The target is general odorant-binding protein 56h-like from Lucilia.

Target sequence: MKFNIFLIGLIWAIVQVKADMEDELDEVDMACREETQVSEDELNSFFENYEKQPQESIMCFLKCYMEKKGYLKNGVIDETAAKEFLLSIPEFKDQEEAINKSIDDCKNEKGSSECETAYLITKCMTEHEAMIK

Starting binder sequence: SKEFELKASKDLKIKISRKGDEVTVKVKAKKNGVEKELTLKLSKDASKEEVYEVMKKVMKFIKKNLGGKLKYPKFEIFMIIGMLIGLAMQRN

The two are predicted to dock like this:
């Protein structure tokens, strides 16, 4: 039996291109960008203008992401899921007390919508330890 | 003193350390075999605005100088960096 080396090589190349594309993006991140129509440039702009409240689509992206990851349920932070995620990061594994305090301080953030609530929780968590004076 | 090191990929390492009243943020990123480094400094008493400026500079540096995939999405990296800076600034 003789194999068609050209056809095998073509199939291999197609599989590799698809695998490389999928490996570069988190599935939840991709799904939420598609759901909210948020571009890479808009996310970069958000990071570059962090002190300003972002447009609604960015806030809804954060809600989508947190919900799909299980950190947010029905507009309320899931404290157990959020704690488990943060403790799974090697740099935080010994920071349980600080993590608990951050969640306790930020879980009560409330906006005018579920999207804004997700944004305000995220902002509170991101800034929490930088604001201790 | 406190020291944290986030290895966000084989090509991205972020170190946040405190010595005395100074917090140092060091970022090493690799793209196409070229490694570049950013070093930024903050007072332990830095304002929120000063911390934001450091975080913005880190994210711009990553955007420009990282060629590989990330262990965490950029949004999570941004949040993790903010939390690590906060931990480094905390009083004992």
């Amino acid at each position: 039996m003789k194999f068609n080396i050209f056809l095998i090589g073509l199939i291999w190349a197609i599989v590799q291109v698809k695998a490389d594309m999928e490996d570069e993006l988190d599935e939840v991140d991709m799904a939420c960008r598609e759901e909210t129509q948020v571009s890479e440039d808009e996310l970069n702009s958000f990071f570059e203008n962090y002190e300003k409240q972002p447009q609604e689509s960015i806030m809804c992206f954060l809600k989508c992401y947190m919900e799909k990851k299980g950190y947010l349920k029905n507009g309320v932070i899931d404290e157990t899921a959020a704690k488990e995620f943060l403790l799974s990061i090697p740099e935080f594994k010994d920071q349980e007390e600080a993590i608990n305090k951050s969640i306790d301080d930020c879980k009560n953030e409330k906006g005018s919508s579920e999207c804004e609530t997700a944004y305000l929780i995220t902002k509170c968590m991101t800034e929490h330890e930088a604001m201790i004076k | 003193s406190k020291e944290f090191e986030l290895k966000a990929s084989k090509d991205l390492k972020i170190k946040i350390s405190r010595k005395g009243d100074e917090v140092t943020v060091k970022v090493k990123a690799k793209k196409n075999g070229v490694e570049k480094e950013l070093t930024l400094k903050l007072s332990k008493d830095a304002s929120k605005e000063e911390v934001y400026e450091v975080m913005k500079k880190v994210m711009k540096f990553i955007k420009k100088n990282l060629g590989g995939k990330l262990k965490y999405p950029k949004f999570e990296i941004f949040m993790i960096i903010g939390m690590l800076i906060g931990l480094a600034m905390q009083r004992n």

All structures and binding effects described here are computed predictions, not laboratory measurements.

## Candidate 1: Y52R

Y52, in the binder's first helix, touches target Y50 and hydrogen-bonds to E127. What does arginine do here?

Prediction: The swap is predicted to improve binding and enters the parent sequence, the best design so far. R52 lies against target Y50 and E51 and forms a salt bridge with E127, which binder K48 gives up. This pairing may outweigh repulsion from target K123.

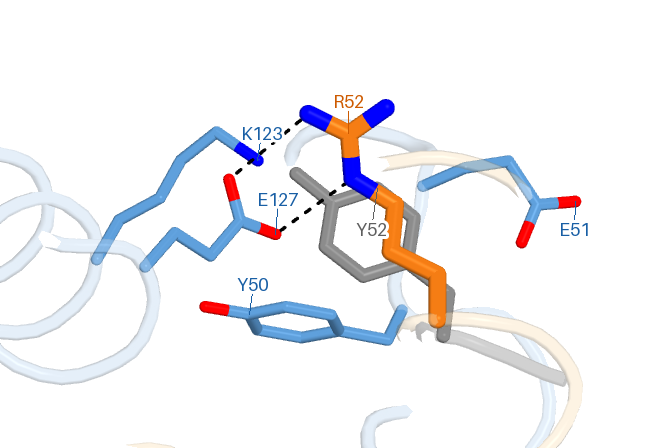
Y52R, with the old side chain gray, the new one orange, and target Y50, E51, K123 and E127 blue. Here and below, any dashes link polar atoms that lie close in one sampled model; the text goes by what most predictions agree on, which may be fewer bonds.

## Candidate 2: L70Y

Binder loop residue L70 grazes target D26. How does tyrosine compare?

Prediction: This candidate is less likely to bind, by the model, and is dropped. Y70 only brushes target E24, so the contacts offer no clear explanation.

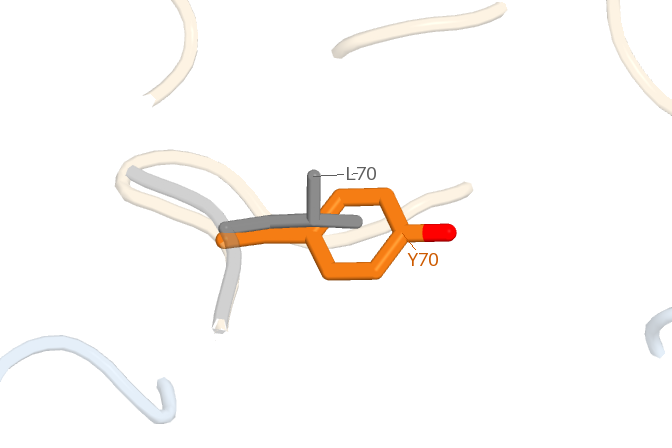
L70Y, with no target residue close enough to draw.

## Candidate 3: E76L

E76, in the binder's second helix, rests against target Y65 and F85 and hydrogen-bonds to Y65. What follows from leucine?

Prediction: Modelled binding is about the same, and the parent sequence stays. L76 touches both rings without the hydrogen bond, suggesting that nonpolar contact is enough here.

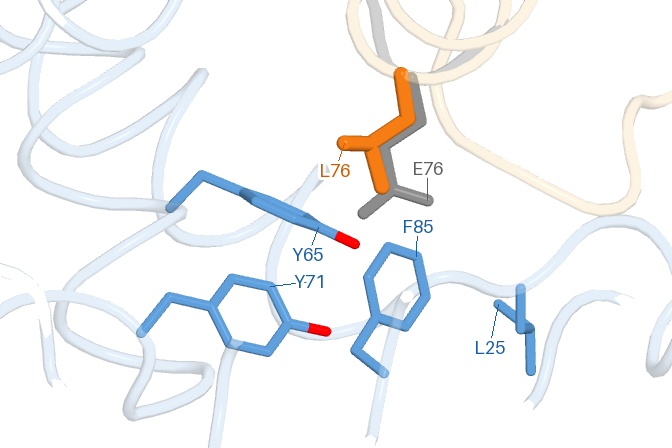
E76L with target L25, Y65, Y71 and F85.

## Candidate 4: L70Q

What if binder L70, in faint contact with target D26, becomes glutamine?

Prediction: The swap is predicted to impair binding and is discarded. Q70 has no lasting target contact, and binder P73 leaves target D29 and Y65. Since tyrosine also fares worse, leucine may help shape this loop.

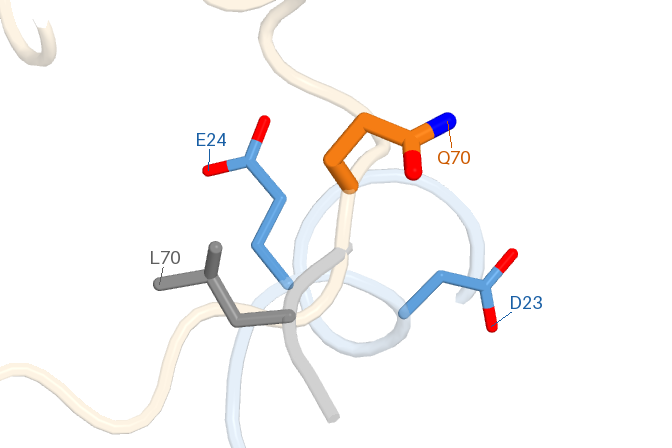
L70Q with target D23 and E24, the old binder overlaid on the new pose.

## Candidate 5: K56Y

K56, in the binder's first helix, touches target E48 and Y50 and forms a salt bridge with E51. How does tyrosine fare?

Prediction: By the model, binding is far less likely, so lysine stays. Y56 spreads across target F47, E48, N49 and Y50 but loses the salt bridge. This acidic patch probably needs a positive partner.

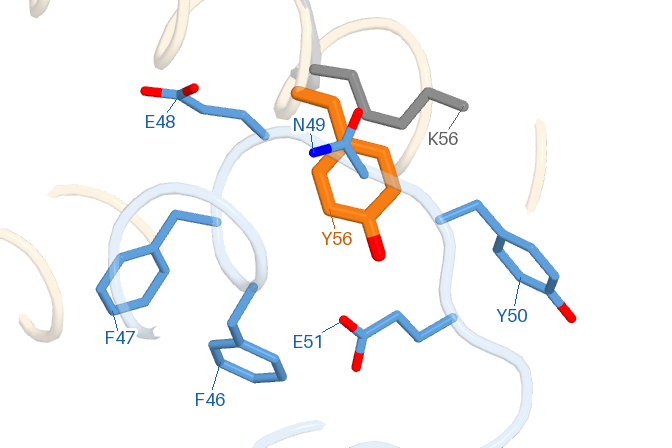
K56Y with target F46 through E51.

## Candidate 6: I80D

I80, in the binder's second helix, sits against target I89 and F92. What does aspartate change?

Prediction: It is predicted to impair binding and is not kept. D80 finds no stable partner and the binder shifts, probably because a charged group gives up water poorly beside nonpolar side chains.

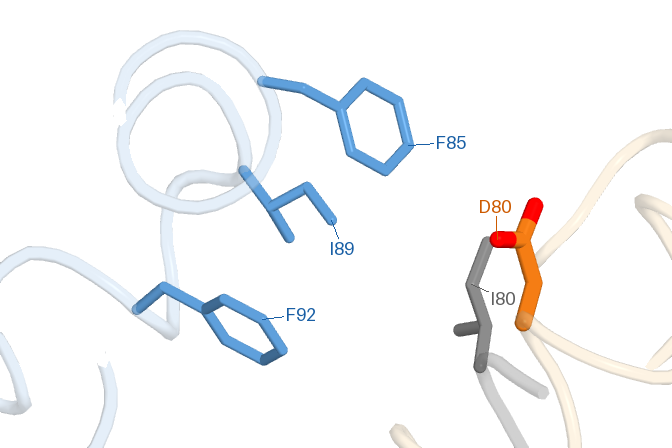
I80D with target F85, I89 and F92.

## Candidate 7: I80F

What if binder I80, against target I89 and F92, becomes phenylalanine?

Prediction: The candidate is more likely to bind, by the model, and the parent sequence becomes Y52R+I80F. F80 keeps those contacts and reaches target F85, so the larger ring appears to cover this hydrophobic patch more fully.

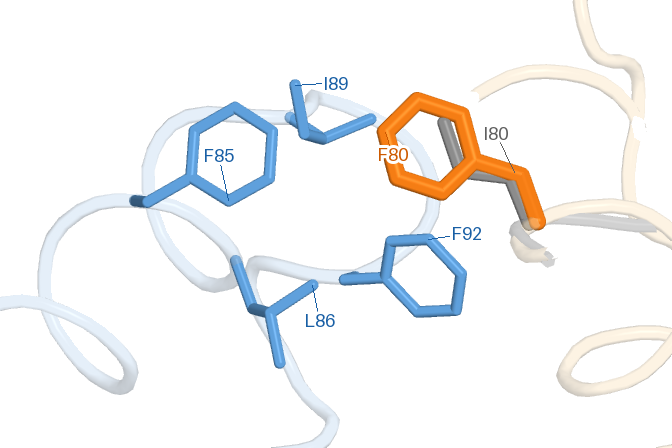
I80F with target F85, L86, I89 and F92.

## Candidate 8: L6G

L6, in the binder's first strand, just reaches target E91. What happens with glycine?

Prediction: This swap is predicted to impair binding severely and is rejected. G6 still skims E91, but the binder shifts, parting its Y72 from target I89 and its P73 from target Y65. Leucine may support the binder's own fold.

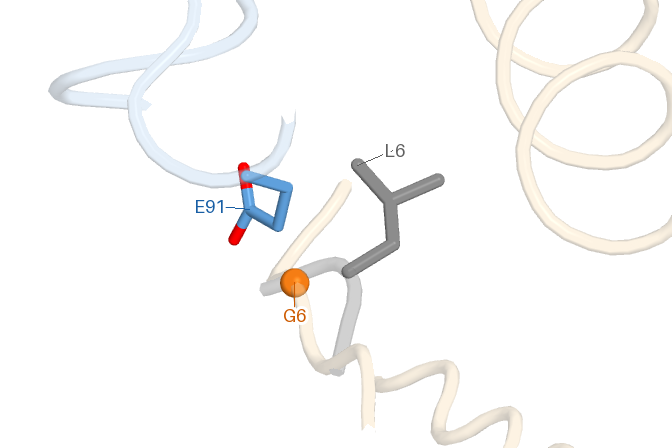
L6G with target E91.

## Candidate 9: M55S

M55, in the binder's first helix, lightly touches target T126. How does serine compare?

Prediction: Binding is less likely, by the model, so methionine remains. S55 makes no consistent target contact, and its short polar side chain may leave a gap.

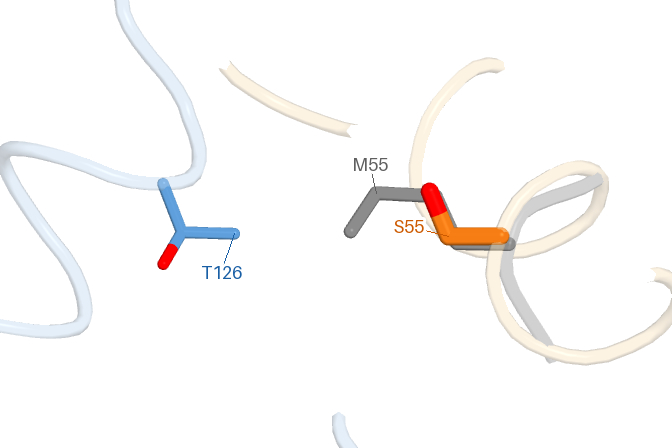
M55S with target T126.

## Candidate 10: K48I

K48, in the binder's first helix, now only grazes target E127. What does isoleucine do?

Prediction: It is predicted to improve binding, making the parent sequence Y52R+I80F+K48I. I48 nestles against target E127 and M131. With binder R52 already pairing with E127, nonpolar contact is probably more useful here than charge.

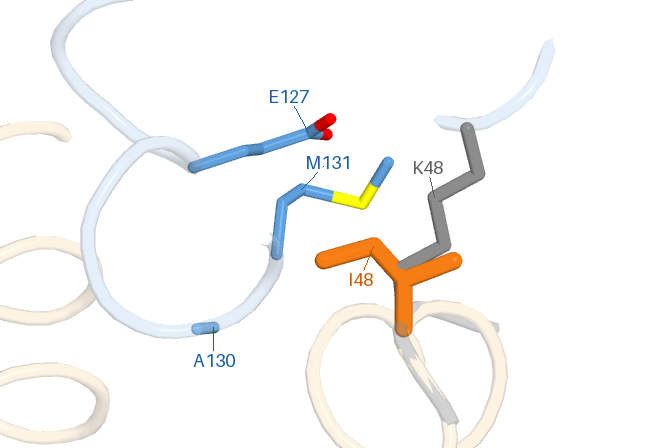
K48I with target E127, A130 and M131.

## Candidate 11: L87N

L87, in the binder's second helix, contacts target F92, Q95 and E129. What comes of asparagine?

Prediction: Predicted binding hardly moves, and leucine stays. N87 trades those contacts for a hydrogen bond to target Q95, perhaps an even exchange.

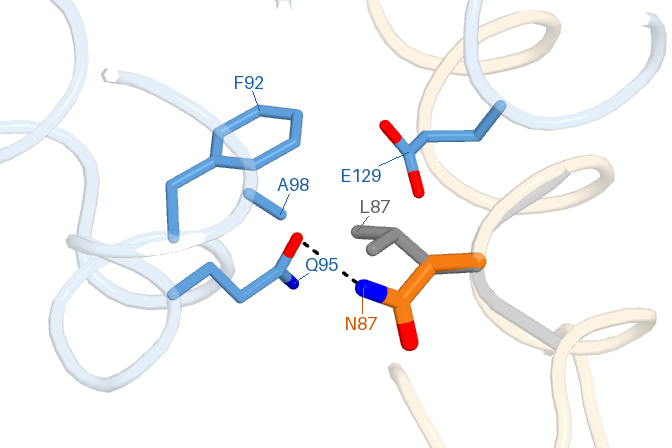
L87N with target F92, Q95, A98 and E129.

## Candidate 12: F75W

F75, in the binder's second helix, lies among target F47, L62 and Y65. How does tryptophan fare?

Prediction: By the model, it is about as likely to bind, so the parent sequence stands. W75 also reaches target F61 and T122, while binder M83 loses target T126. The site seems to accept a larger ring without rewarding it.

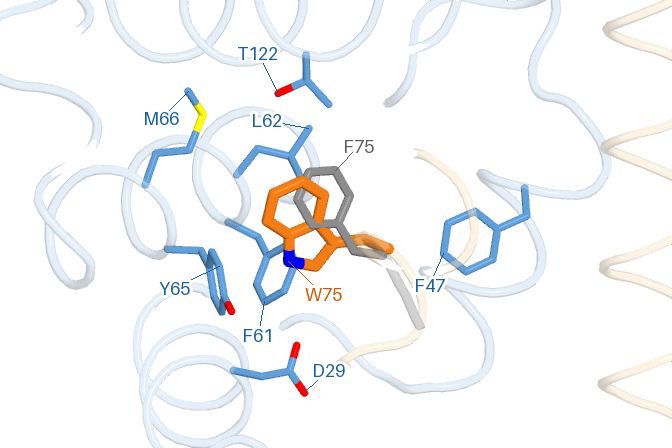
F75W with target F47, F61, L62, Y65 and T122.

## Candidate 13: E5L

E5, in the binder's first strand, brushes target E91. What is the effect of leucine?

Prediction: Modelled binding is essentially unchanged, and the swap is left out. L5 also only skims E91, suggesting that any repulsion between the glutamates is minor.

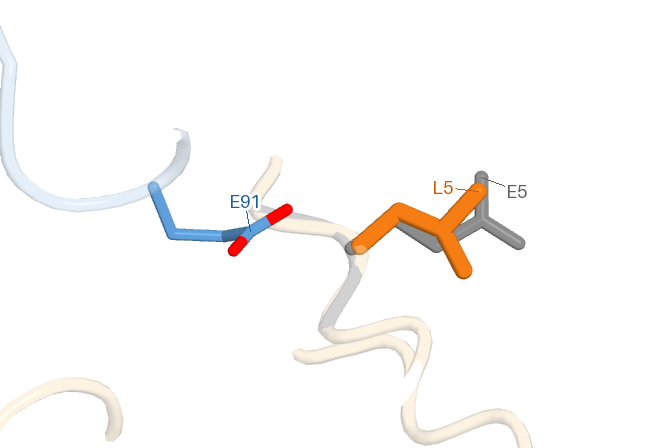
E5L with target E91.

## Candidate 14: E5Y

What if tyrosine replaces binder E5, at the fringe of target E91?

Prediction: The swap is predicted neither to improve nor to impair binding, so glutamate remains. Y5 makes the same marginal contact, and the position is probably too peripheral to matter much.

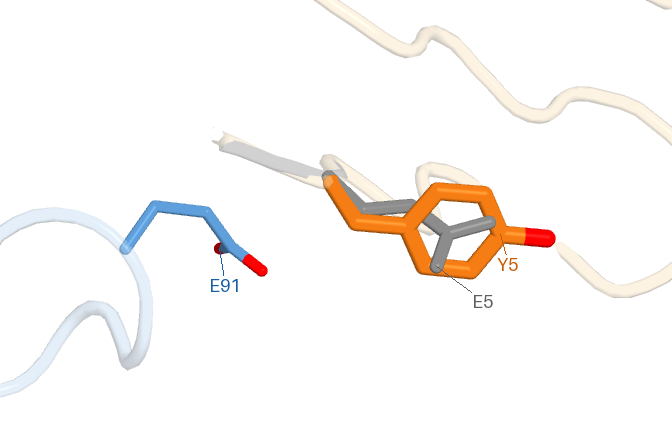
E5Y with target E91.

## Candidate 15: L6K

Binder L6 scarcely meets target E91. What does lysine do at this strand position?

Prediction: The candidate is far less likely to bind, by the model, and is dropped. K6 presses against E91, but binder Y72 loses target I89 and binder E76 loses target F85. As with glycine, the cost may lie in disturbing the binder's fold.

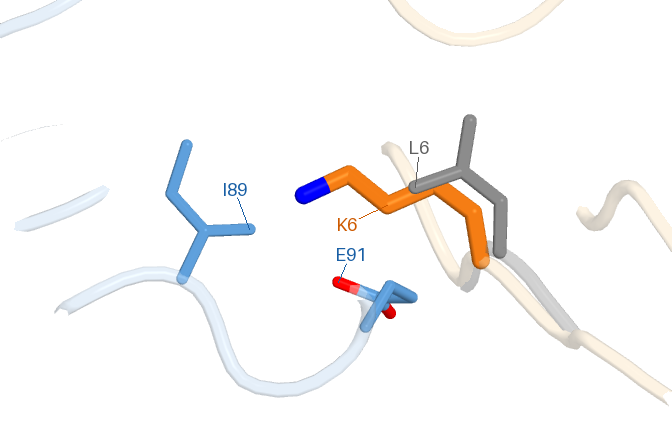
L6K with target I89 and E91.

## Candidate 16: K74E

K74, in the binder's second helix, forms a salt bridge with target E40, hydrogen-bonds to N44 and touches F47. What follows from reversing its charge?

Prediction: Predicted binding stays level, and lysine is retained. E74 keeps target F47 and pairs with R33, though it sits near the like-charged E40. Binder K63 takes over the bonds to target E40 and N44, which may compensate.

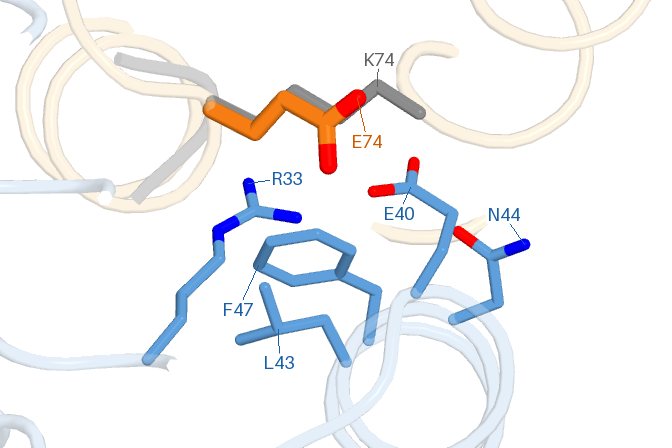
K74E with target R33, E40, N44 and F47.

## Candidate 17: F78H

F78, in the binder's second helix, leans on target F47 and Y50. How does histidine compare?

Prediction: Binding is about equally likely, by the model, and the parent sequence is kept. H78 meets the same residues, so a smaller, more polar ring apparently suffices.

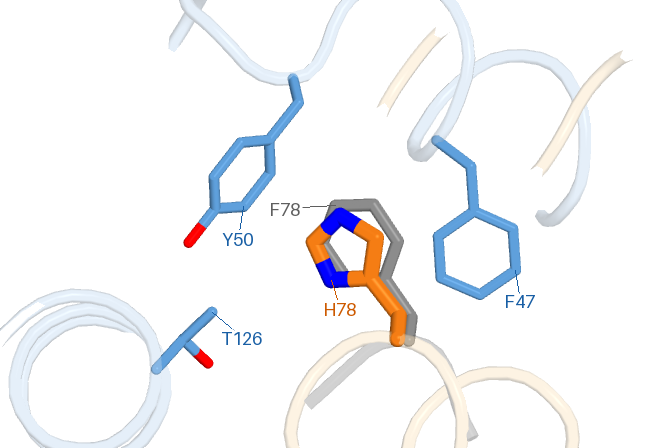
F78H with target F47, Y50 and T126.

## What the predictions favor

The overall best design is Y52R+I80F+K48I, which by the model is far more likely to bind than the start and has a confidently predicted interface.

Final binder sequence: SKEFELKASKDLKIKISRKGDEVTVKVKAKKNGVEKELTLKLSKDASIEEVREVMKKVMKFIKKNLGGKLKYPKFEIFMFIGMLIGLAMQRN

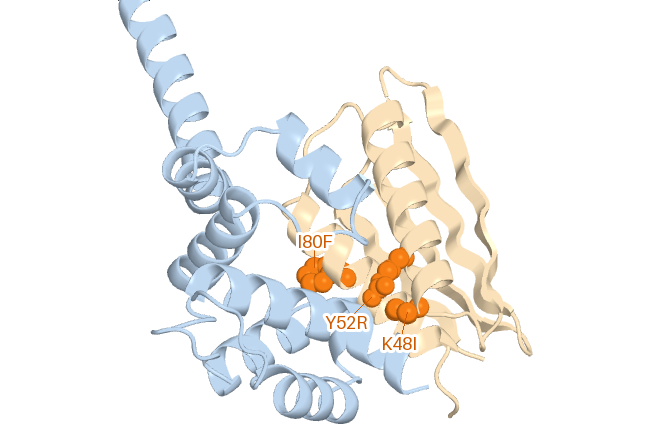
The final complex, with the target pale blue, the binder pale orange and the changed side chains as orange spheres.

The predictions favor a largely hydrophobic second helix. Rings at binder positions 75 and 78 meet the surface around target F47, while binder F80, M83 and L84 cover the patch around target F92. Position 80 does best with an aromatic ring, whereas 74, 75, 76, 78 and 87 each tolerate the alternative tried.

On the first helix, they favor positive charges at binder positions 52 and 56, facing target E127 and E51, and nonpolar side chains at 48 and 55, near target M131 and T126. They argue against aspartate at 80, serine at 55 and trading the charge at 56 for a ring. They also favor leaving binder L6 and L70 in place, since these leucines seem to support the interface while hardly touching the target.